Side-chain replacements in a minibinder against a fission yeast M20 domain protein

The target was peptidase M20 domain-containing protein C757.05c from Schizosaccharomyces pombe.

Target sequence: GPLNFGYLSWGQHSILEQDSVQLISHQSLLPAGDNLISLHKSLVEIESLGGNEVNVSDFLKSYLESKGLTVELQRVSSNPTVRDNVYAYLGSQRNTKVVLTSHIDTVNPFLPYYIEGDKIHGRGSCDAKSSVAAQIFAMLELMSEGKVQEGDLSLLFVVGEEIDGIGMKTVANKLNADWEVAIFGEPTENKLGVGHKGNFRFDVYAHGKACHSGYPQEGFSAIEFLLRQCVKLMDTDLPKSKLLGPSTINIGTIEGGAAANILAAEAKAEVFIRVAEDIETIRDIAEDLFDTEHSEIKVIQYSPPQYLDYDIPGMDTVVLAYATDIPYLSDRKMKIYLFGPGSIREAHGPNEYVTFSQLFEGLNGYKRMVMYNLR

Starting binder sequence: DEVEITVTYTVNGREETYTMYFENPRDSIFFILIILRRIARRGAKEVTITVTSEDPEALERLAEEIKEALEKLGYKSVEITVEGNKVTITAKE

Modelled complex:
């Protein structure tokens, strides 16, 4: 793809004049017509903060129908606003071998679209409208090349990934479409995500009986109990994953007691386990240690590790530190990939961007992944 | 010091296999005991555990501790077979 946009847009950046604050002063220098860059621009310019996605859903319906696709809007909610997932395919066959999927909501706040050098800035320019645009053009190009037909490939764009996951949850429960392969779009620097560790967070509340520390036989120290059980947890070797590495245990806070001369009647710890393998057994261990006559456990977060497919030859891989919507579909019998343009480091921040090269490389990556899985 | 542990058992006519890797075999027995307790509660009549390690003392220690755990869980026939760096423990009701 041409780089002319980057060279021209940098010269148009001006300092805070109301009539001269033009992020793009030579609009005729942007690609004309209907292409990857113009679609990406349209998507980024439509505000779709979590909970307010209807305008981008409506845009996608019209755009994809204009390309000859059958489009279903799946109503996720109507209150306080309409929120629709977008599902698109060729002809009338709703079940396809492969689905390309990403989310259409963004985090707060909205950031305006502009080009600076080789970077395309804006809220969602990387996460995940880069993937949305690249996935759409992957399908369109494969269609025009005669490489996909009815039943081969579909597009699924969901709401709410960044806030509540309600979009993909609704797909899992109510869309009633079957796929053999799902390719999720998120910023992976155009590398195949191999997986991510799970999160097991819980609080422990220990209960004792206060008494003067000189007569400890008259009471029960909540602090002493909690410390001993936490040491047992830390001394337990947890299984590691060859792919994801080791599980880790962090006792993030510990507190209790009233005074040095009084056995502690109460104590609390906050525990965070990054889970590489077997969250169910790790929870059983936590319950064995902490759900006792002297304490109880309150689960705050319980999210198993996610393993993904990465079997496409010649593509680099990465272990990811962030969570996705993938778990809502993880119990289905299908291959699941994670791949997309840009860096998570640039996503969610005040300077979000994706580069032109990352977008085009992402497009080519999606085409490659689709063709590999249709063979 | 890496230890590989594979557990195979049958419940409701389906064979299930679970493979785990530990860095500190001395500290892994509690985790293994919890798994075996869960398997026994699910009604597994036969359980096979394979322990692979380059540390022969770890193999011997884990094998004995796993055998004791299985006997406590009610398995009446527990056999240990040693093949190089690999120990197989087979337990039957």
């Amino acid at each position: 793809g041409p780089l002319n946009f980057g060279y021209l847009s940098w010269g148009q950046h001006s300092i805070l004049e109301q009539d001269s604050v033009q992020l793009i002063s030579h609009q005729s220098l942007l690609p004309a017509g209907d292409n990857l860059i113009s679609l990406h621009k349209s998507l980024v310019e439509i505000e779709s903060l979590g909970g307010n996605e209807v305008n981008v859903s409506d845009f996608l319906k019209s755009y994809l129908e204009s390309k000859g696709l059958t489009v279903e809007l799946q109503r996720v909610s109507s209150n306080p606003t309409v929120r629709d997932n977008v599902y698109a395919y060729l002809g009338s066959q709703r079940n396809t071998k492969v689905v390309l999927t990403s989310h259409i909501d963004t985090v707060n706040p909205f950031l305006p679209y502009y080009i600076e050098g080789d970077k395309i800035h804006g809220r969602g320019s990387c996460d995940a409208k880069s993937s949305v645009a690249a996935q759409i053009f992957a399908m369109l190009e494969l269609m025009s090349e005669g490489k996909v037909q009815e039943g081969d490939l579909s597009l699924l764009f969901v709401v709410g990934e960044e806030i509540d996951g309600i979009g993909m949850k609704t797909v899992a429960n109510k869309l009633n479409a079957d796929w053999e392969v799902a390719i999720f779009g998120e910023p992976t620097e155009n590398k195949l995500g191999v997986g991510h560790k799970g999160n097991f967070r819980f609080d422990v509340y220990a209960h004792g009986k206060a008494c003067h520390s000189g007569y400890p036989q008259e009471g029960f120290s909540a602090i002493e109990f909690l410390l001993r059980q936490c040491v047992k947890l830390m001394d337990t070797d947890l299984p590691k994953s060859k792919l994801l590495g080791p599980s880790t245990i962090n006792i993030g806070t510990i507190e209790g007691g009233a005074a040095a001369n009084i056995l502690a009647a109460e104590a609390k710890a906050e525990v965070f386990i990054r889970v590489a393998e077997d969250i169910e057994t790790i929870r059983d261990i936590a319950e064995d240690l902490f759900d006792t006559e002297h304490s109880e456990i309150k689960v705050i977060q319980y999210s198993p590790p996610q393993y993904l497919d990465y079997d496409i030859p010649g593509m680099d891989t990465v272990v990811l530190a962030y969570a996705t919507d993938i778990p809502y579909l993880s119990d289905r019998k299908m291959k699941i990939y994670l791949f997309g343009p840009g860096s998570i480091r640039e996503a969610h921040g005040p300077n979000e961007y994706v580069t032109f090269s990352q977008l085009f490389e992402g497009l080519n990556g999606y085409k490659r992944m689709v063709m590999y899985n249709l063979r | 010091d890496e230890v590989e542990i594979t557990v195979t058992y049958t419940v409701n006519g389906r064979e299930e296999t679970y493979t785990m890797y530990f860095e500190n075999p001395r500290d892994s027995i509690f985790f293994i005991l919890i798994i075996l307790r869960r398997i026994a509660r699910r009604g597994a009549k036969e359980v096979t555990i394979t322990v692979t390690s380059e540390d022969p003392e770890a193999l011997e220690r884990l094998a004995e501790e796993i055998k004791e755990a299985l006997e406590k869980l009610g398995y009446k026939s527990v056999e240990i077979t040693v093949e190089g760096n690999k120990v197989t423990i087979t337990a039957k009701e």

All structures and effects on binding described here came from computation rather than measurement.

1. The F22E variant was predicted to bind the target worse than the starting design, the first incumbent. On the binder's second strand, F22 had rested against target loop residues D237, L238 and P239. With glutamate, the binder could not be placed reliably. Losing the ring and bringing a negative charge toward D237 were both plausible causes, and F22 was kept.

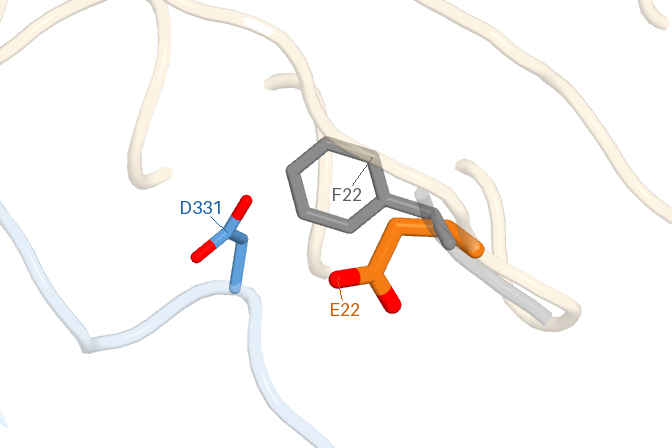
F22E is shown with target D331, with the old side chain in gray, the new one in orange and the target in blue. Dashes in these pictures mark polar contacts in a single prediction; only those that persist from model to model count as bonds in the text.

2. The binder bearing F30W was expected to engage the target less tightly than the incumbent did. F30, on the binder's first helix, had lain against target T236, I285 and L289. Tryptophan yielded no dependable model of the complex, perhaps because its larger ring fitted this mostly nonpolar patch poorly. The replacement was dropped.

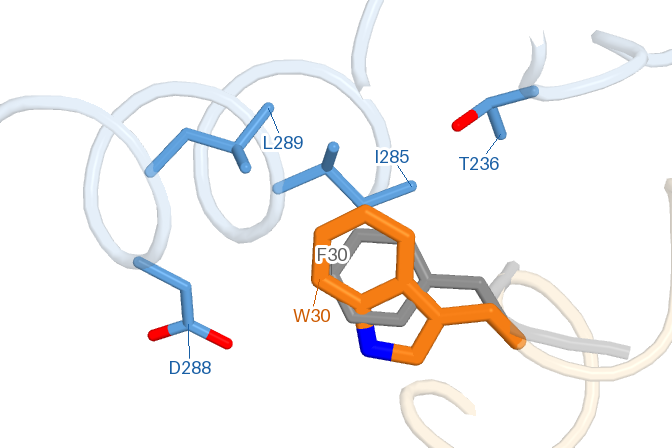
F30W is shown with target T236, I285, D288 and L289.

3. In the F30Y variant, the binder's modelled hold on the target was stronger. Tyrosine preserved the packing against target T236, I285 and L289 and added a hydrogen bond to D288. Its hydroxyl probably explained the gain, reaching a carboxylate beside the patch without changing the size of the ring. This variant became the incumbent.

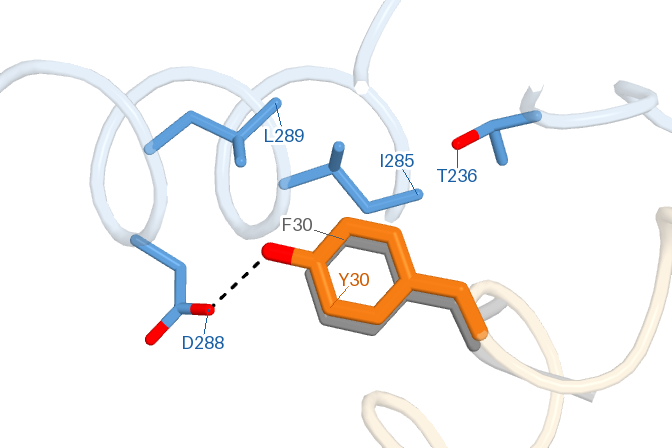
F30Y is shown with target T236, I285, D288 and L289.

4. The R38Q variant of the binder lost much of its predicted affinity. From the first helix, R38 had formed salt bridges with target E280 and D284 and a hydrogen bond with T281. Glutamine, shorter and neutral, cannot form such bridges, which may explain why no convincing bound arrangement emerged. Arginine was retained.

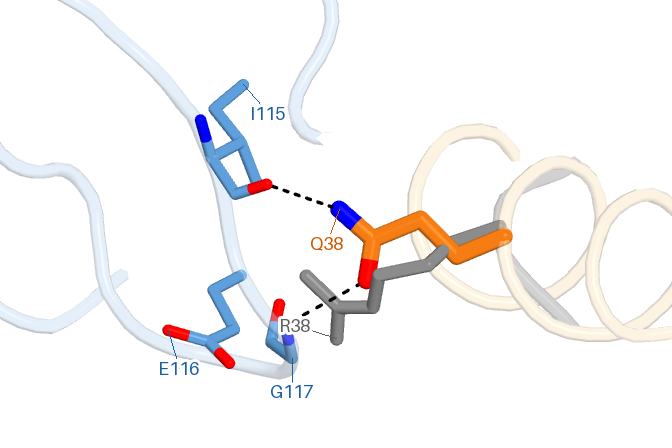
R38Q is shown with target I115, E116 and G117.

5. When F31W was applied, contact with the target was predicted to weaken sharply. F31, also on the first helix, had touched target L238, P239, D278, T281 and I285, spanning loop and helical parts of the site. The variant's position on the target was uncertain. The larger ring may have been hard to accommodate in this particular sequence, although no contact established that. F31 stayed.

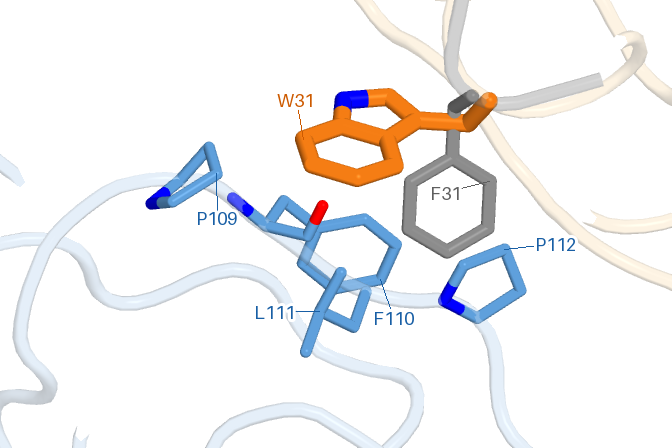
F31W is shown with target P109, F110, L111 and P112.

6. With Y30H, computed recognition of the target deteriorated greatly. The binder's Y30 had combined packing against target T236, I285 and L289 with a hydrogen bond to D288, whereas histidine gave no trustworthy complex. Its more polar ring was presumably a poor partner for the aliphatic side chains there, and tyrosine was kept.

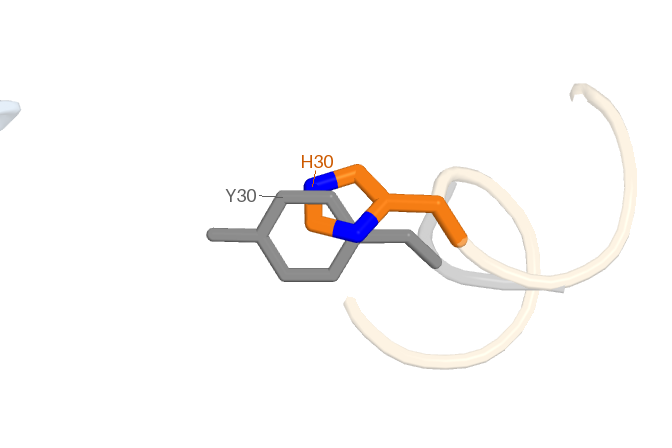
Y30H is shown in close-up on the binder.

7. The I35L variant was predicted to bind the target better. In the binder's first helix, I35 had packed against target T281, while leucine only grazed D278 and T281, so its own contacts did not explain the improvement. Binder R38, however, gained packing against target E280 and T281, suggesting that the altered branching let the nearby arginine settle more closely. I35L was carried forward with F30Y.

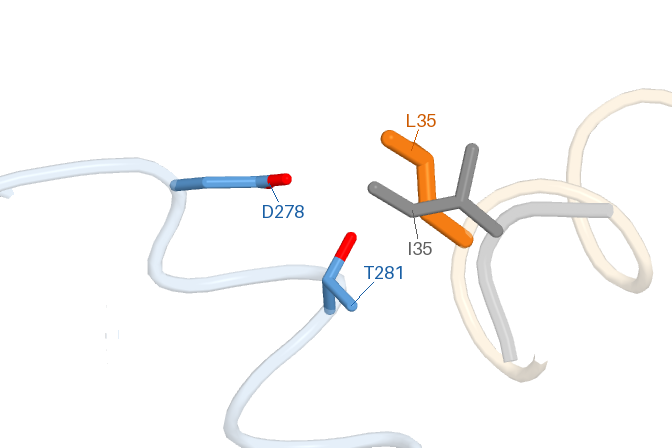
I35L is shown with target D278 and T281.

8. The binder bearing D27R+F31W was expected to engage the target about as tightly as the incumbent did. On the first helix, R27 kept the aspartate's packing and main-chain hydrogen bond with target D237. It added packing and a salt bridge with D235, along with hydrogen bonds to the backbone of M234 and D235. W31 made the contacts described for phenylalanine and also reached target I282. Elsewhere, binder Y18 engaged target D278 and binder Y21 hydrogen-bonded to K242, while binder E2 lost its links to K240 and K242. Tryptophan was thus tolerated here, unlike in round 5, but either R27 or the inherited L35 could have made the difference. Neither replacement was adopted.

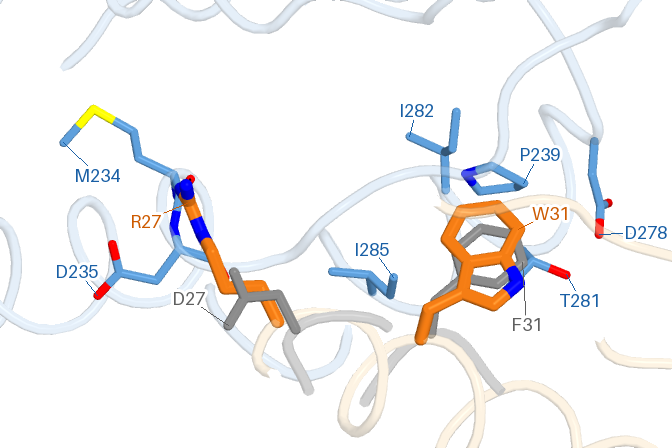
D27R+F31W is shown with target M234, D235, P239, D278, T281, I282 and I285.

9. In the D27R+Y30I variant, the binder's predicted hold on the target was essentially unchanged. R27 maintained the contacts with target D237 and leaned on D235, this time without a salt bridge. I30 touched only target T236, giving up I285, L289 and the hydrogen bond to D288. Binder E23 gained packing against target K240, while binder E2 and I34 lost contacts with K242 and D288, respectively. A gain at position 27 may have offset a loss at 30, but neither replacement was tested alone. The incumbent stood.

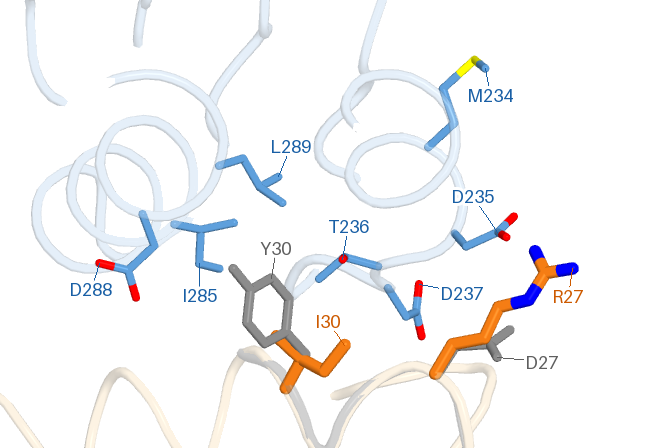
D27R+Y30I is shown with target M234, D235, T236, D237, I285, D288 and L289.

10. The Y21Q+Y30R variant suffered a large loss of computed affinity. Y21, on the second strand, had packed against target K240 and K242 and shared a main-chain hydrogen bond with K240, while Y30 had covered the patch around I285. The binder now sat elsewhere, with Q21 against the target's L30 and R30 just brushing target G117 and D118. Removing either ring could have unsettled the original arrangement, and the pair was discarded.

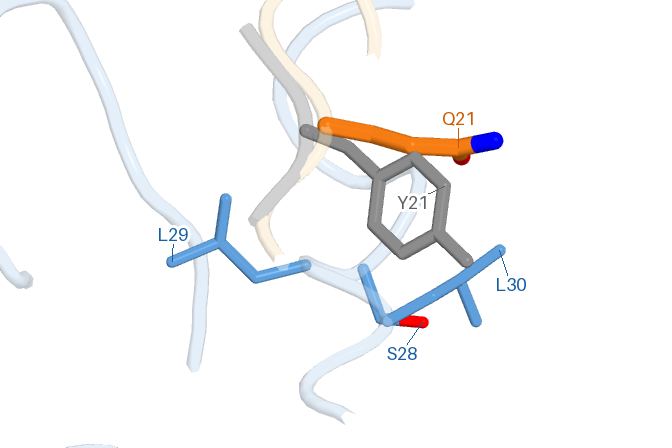
Y21Q is shown with target S28, L29 and L30.

11. When M20Y+D27K was applied, contact with the target was predicted to strengthen. On the second strand, M20 had touched only target P239; tyrosine kept that contact and added packing and a hydrogen bond with D278. K27 preserved the interactions with target D237 and reached D235, putting a positive charge in place of a negative one beside these aspartates. Binder E2 lost its salt bridge to target K242, and binder F31 its contact with L238. Both replacements made chemical sense, but their contributions could not be separated. They entered the incumbent together.

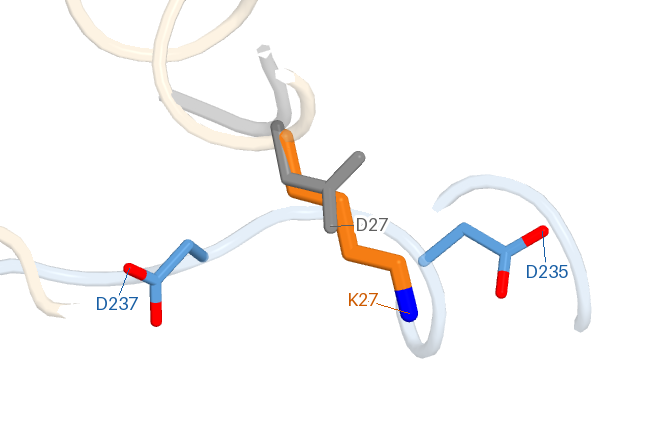
D27K is shown with target D235 and D237.

12. With Y21W, modelled recognition of the target continued much as before. Tryptophan retained the main-chain hydrogen bond to target K240 and the packing against K242, but no longer packed against K240. Binder R42 gained a salt bridge to target E280, while binder K27 lost touch with D235. The tolerance may have reflected a backbone bond that either aromatic residue could supply. Y21 remained.

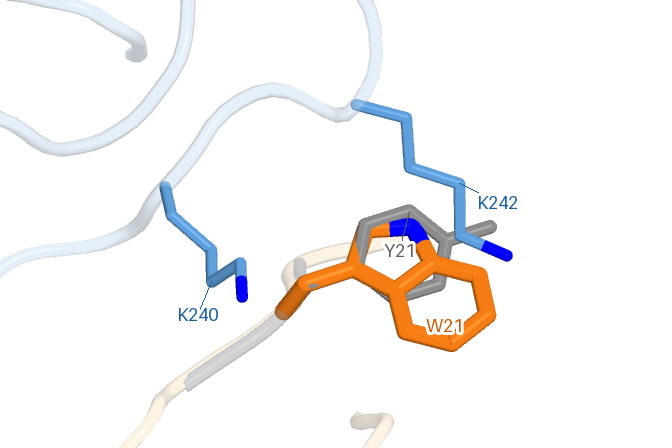
Y21W is shown with target K240 and K242.

13. The F31N+R38Q variant was predicted to bind the target far worse. It removed both the ring lying against target P239, D278, T281 and I285 and the arginine bridging E280 and D284, and no reliable placement was found. Because R38Q had been very damaging alone, the cost of the small, polar asparagine could not be judged. Both replacements were rejected.

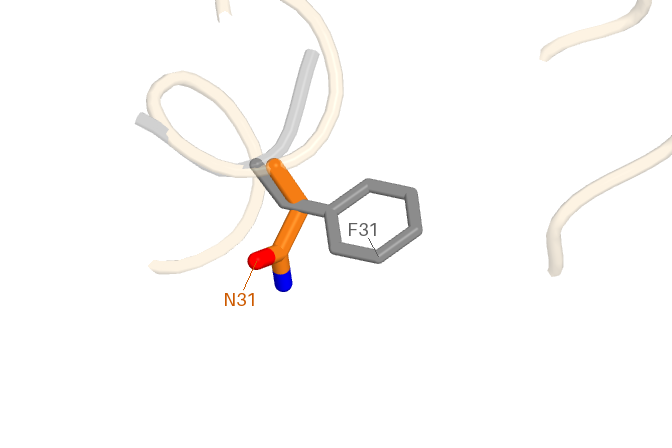
F31N is shown in close-up on the binder.

14. The binder bearing K27Y was expected to engage the target slightly less tightly than the incumbent did. Tyrosine kept the packing and main-chain hydrogen bond with target D237 but lost contact with D235, while binder E2 regained its salt bridge to target K242. The small decline suggested that this acidic loop modestly preferred a flexible, positive side chain. K27 was kept.

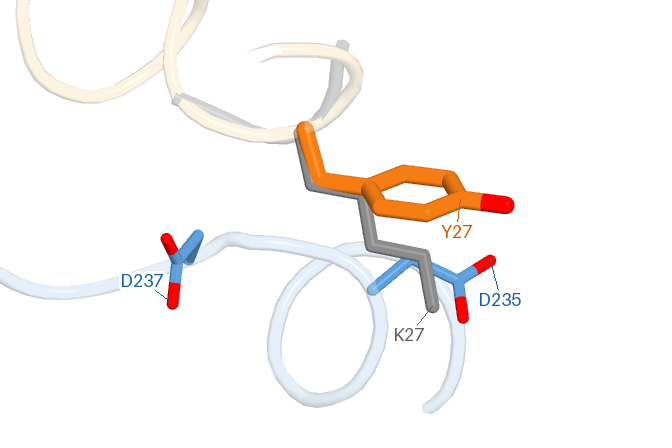
K27Y is shown with target D235 and D237.

The best design overall was that of round 11, which carried M20Y+D27K+F30Y+I35L. It was predicted to bind far better than the starting design, and its interface was modelled with confidence.

Final binder sequence: DEVEITVTYTVNGREETYTYYFENPRKSIYFILILLRRIARRGAKEVTITVTSEDPEALERLAEEIKEALEKLGYKSVEITVEGNKVTITAKE

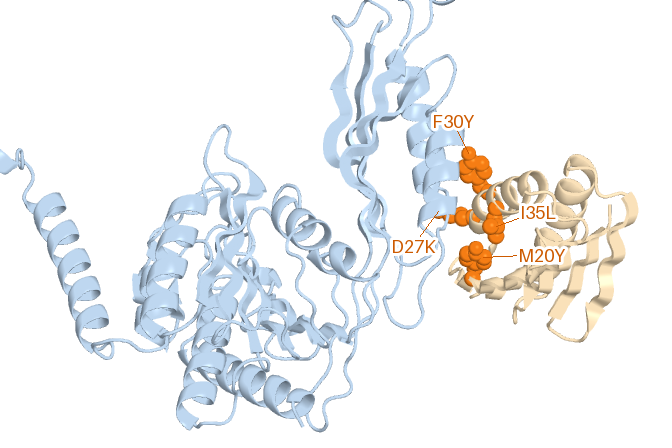
The final complex is shown with the target in pale blue, the binder in pale orange and the side chains that differ from the start as orange spheres.

Taken together, the predictions favored a binder helix that covered the target's nonpolar surface and met the surrounding acids with hydrogen-bond donors or positive charges. Tyrosine served best at binder position 30, against target T236, I285 and L289 and bonded to D288. Phenylalanine suited position 31, between target P239 and I285, and arginine suited position 38, opposite E280 and D284. Leucine was preferred to isoleucine at 35, apparently indirectly. Lysine at 27, beside target D235 and D237, was favored together with tyrosine at 20, beside D278. On the binder's second strand, aromatic residues at 21 and 22 lay along the target loop from D237 to K242. Binder E2, E23, N24, I34 and R37 also contacted the target but were never varied.

The predictions argued against glutamate at binder position 22, histidine or tryptophan at 30, glutamine at 38 and, mildly, tyrosine at 27. Tryptophan at 31 was a risk that depended on the surrounding sequence, while Y21Q, Y30R and F31N appeared only in strongly disfavored pairs and could not be blamed individually.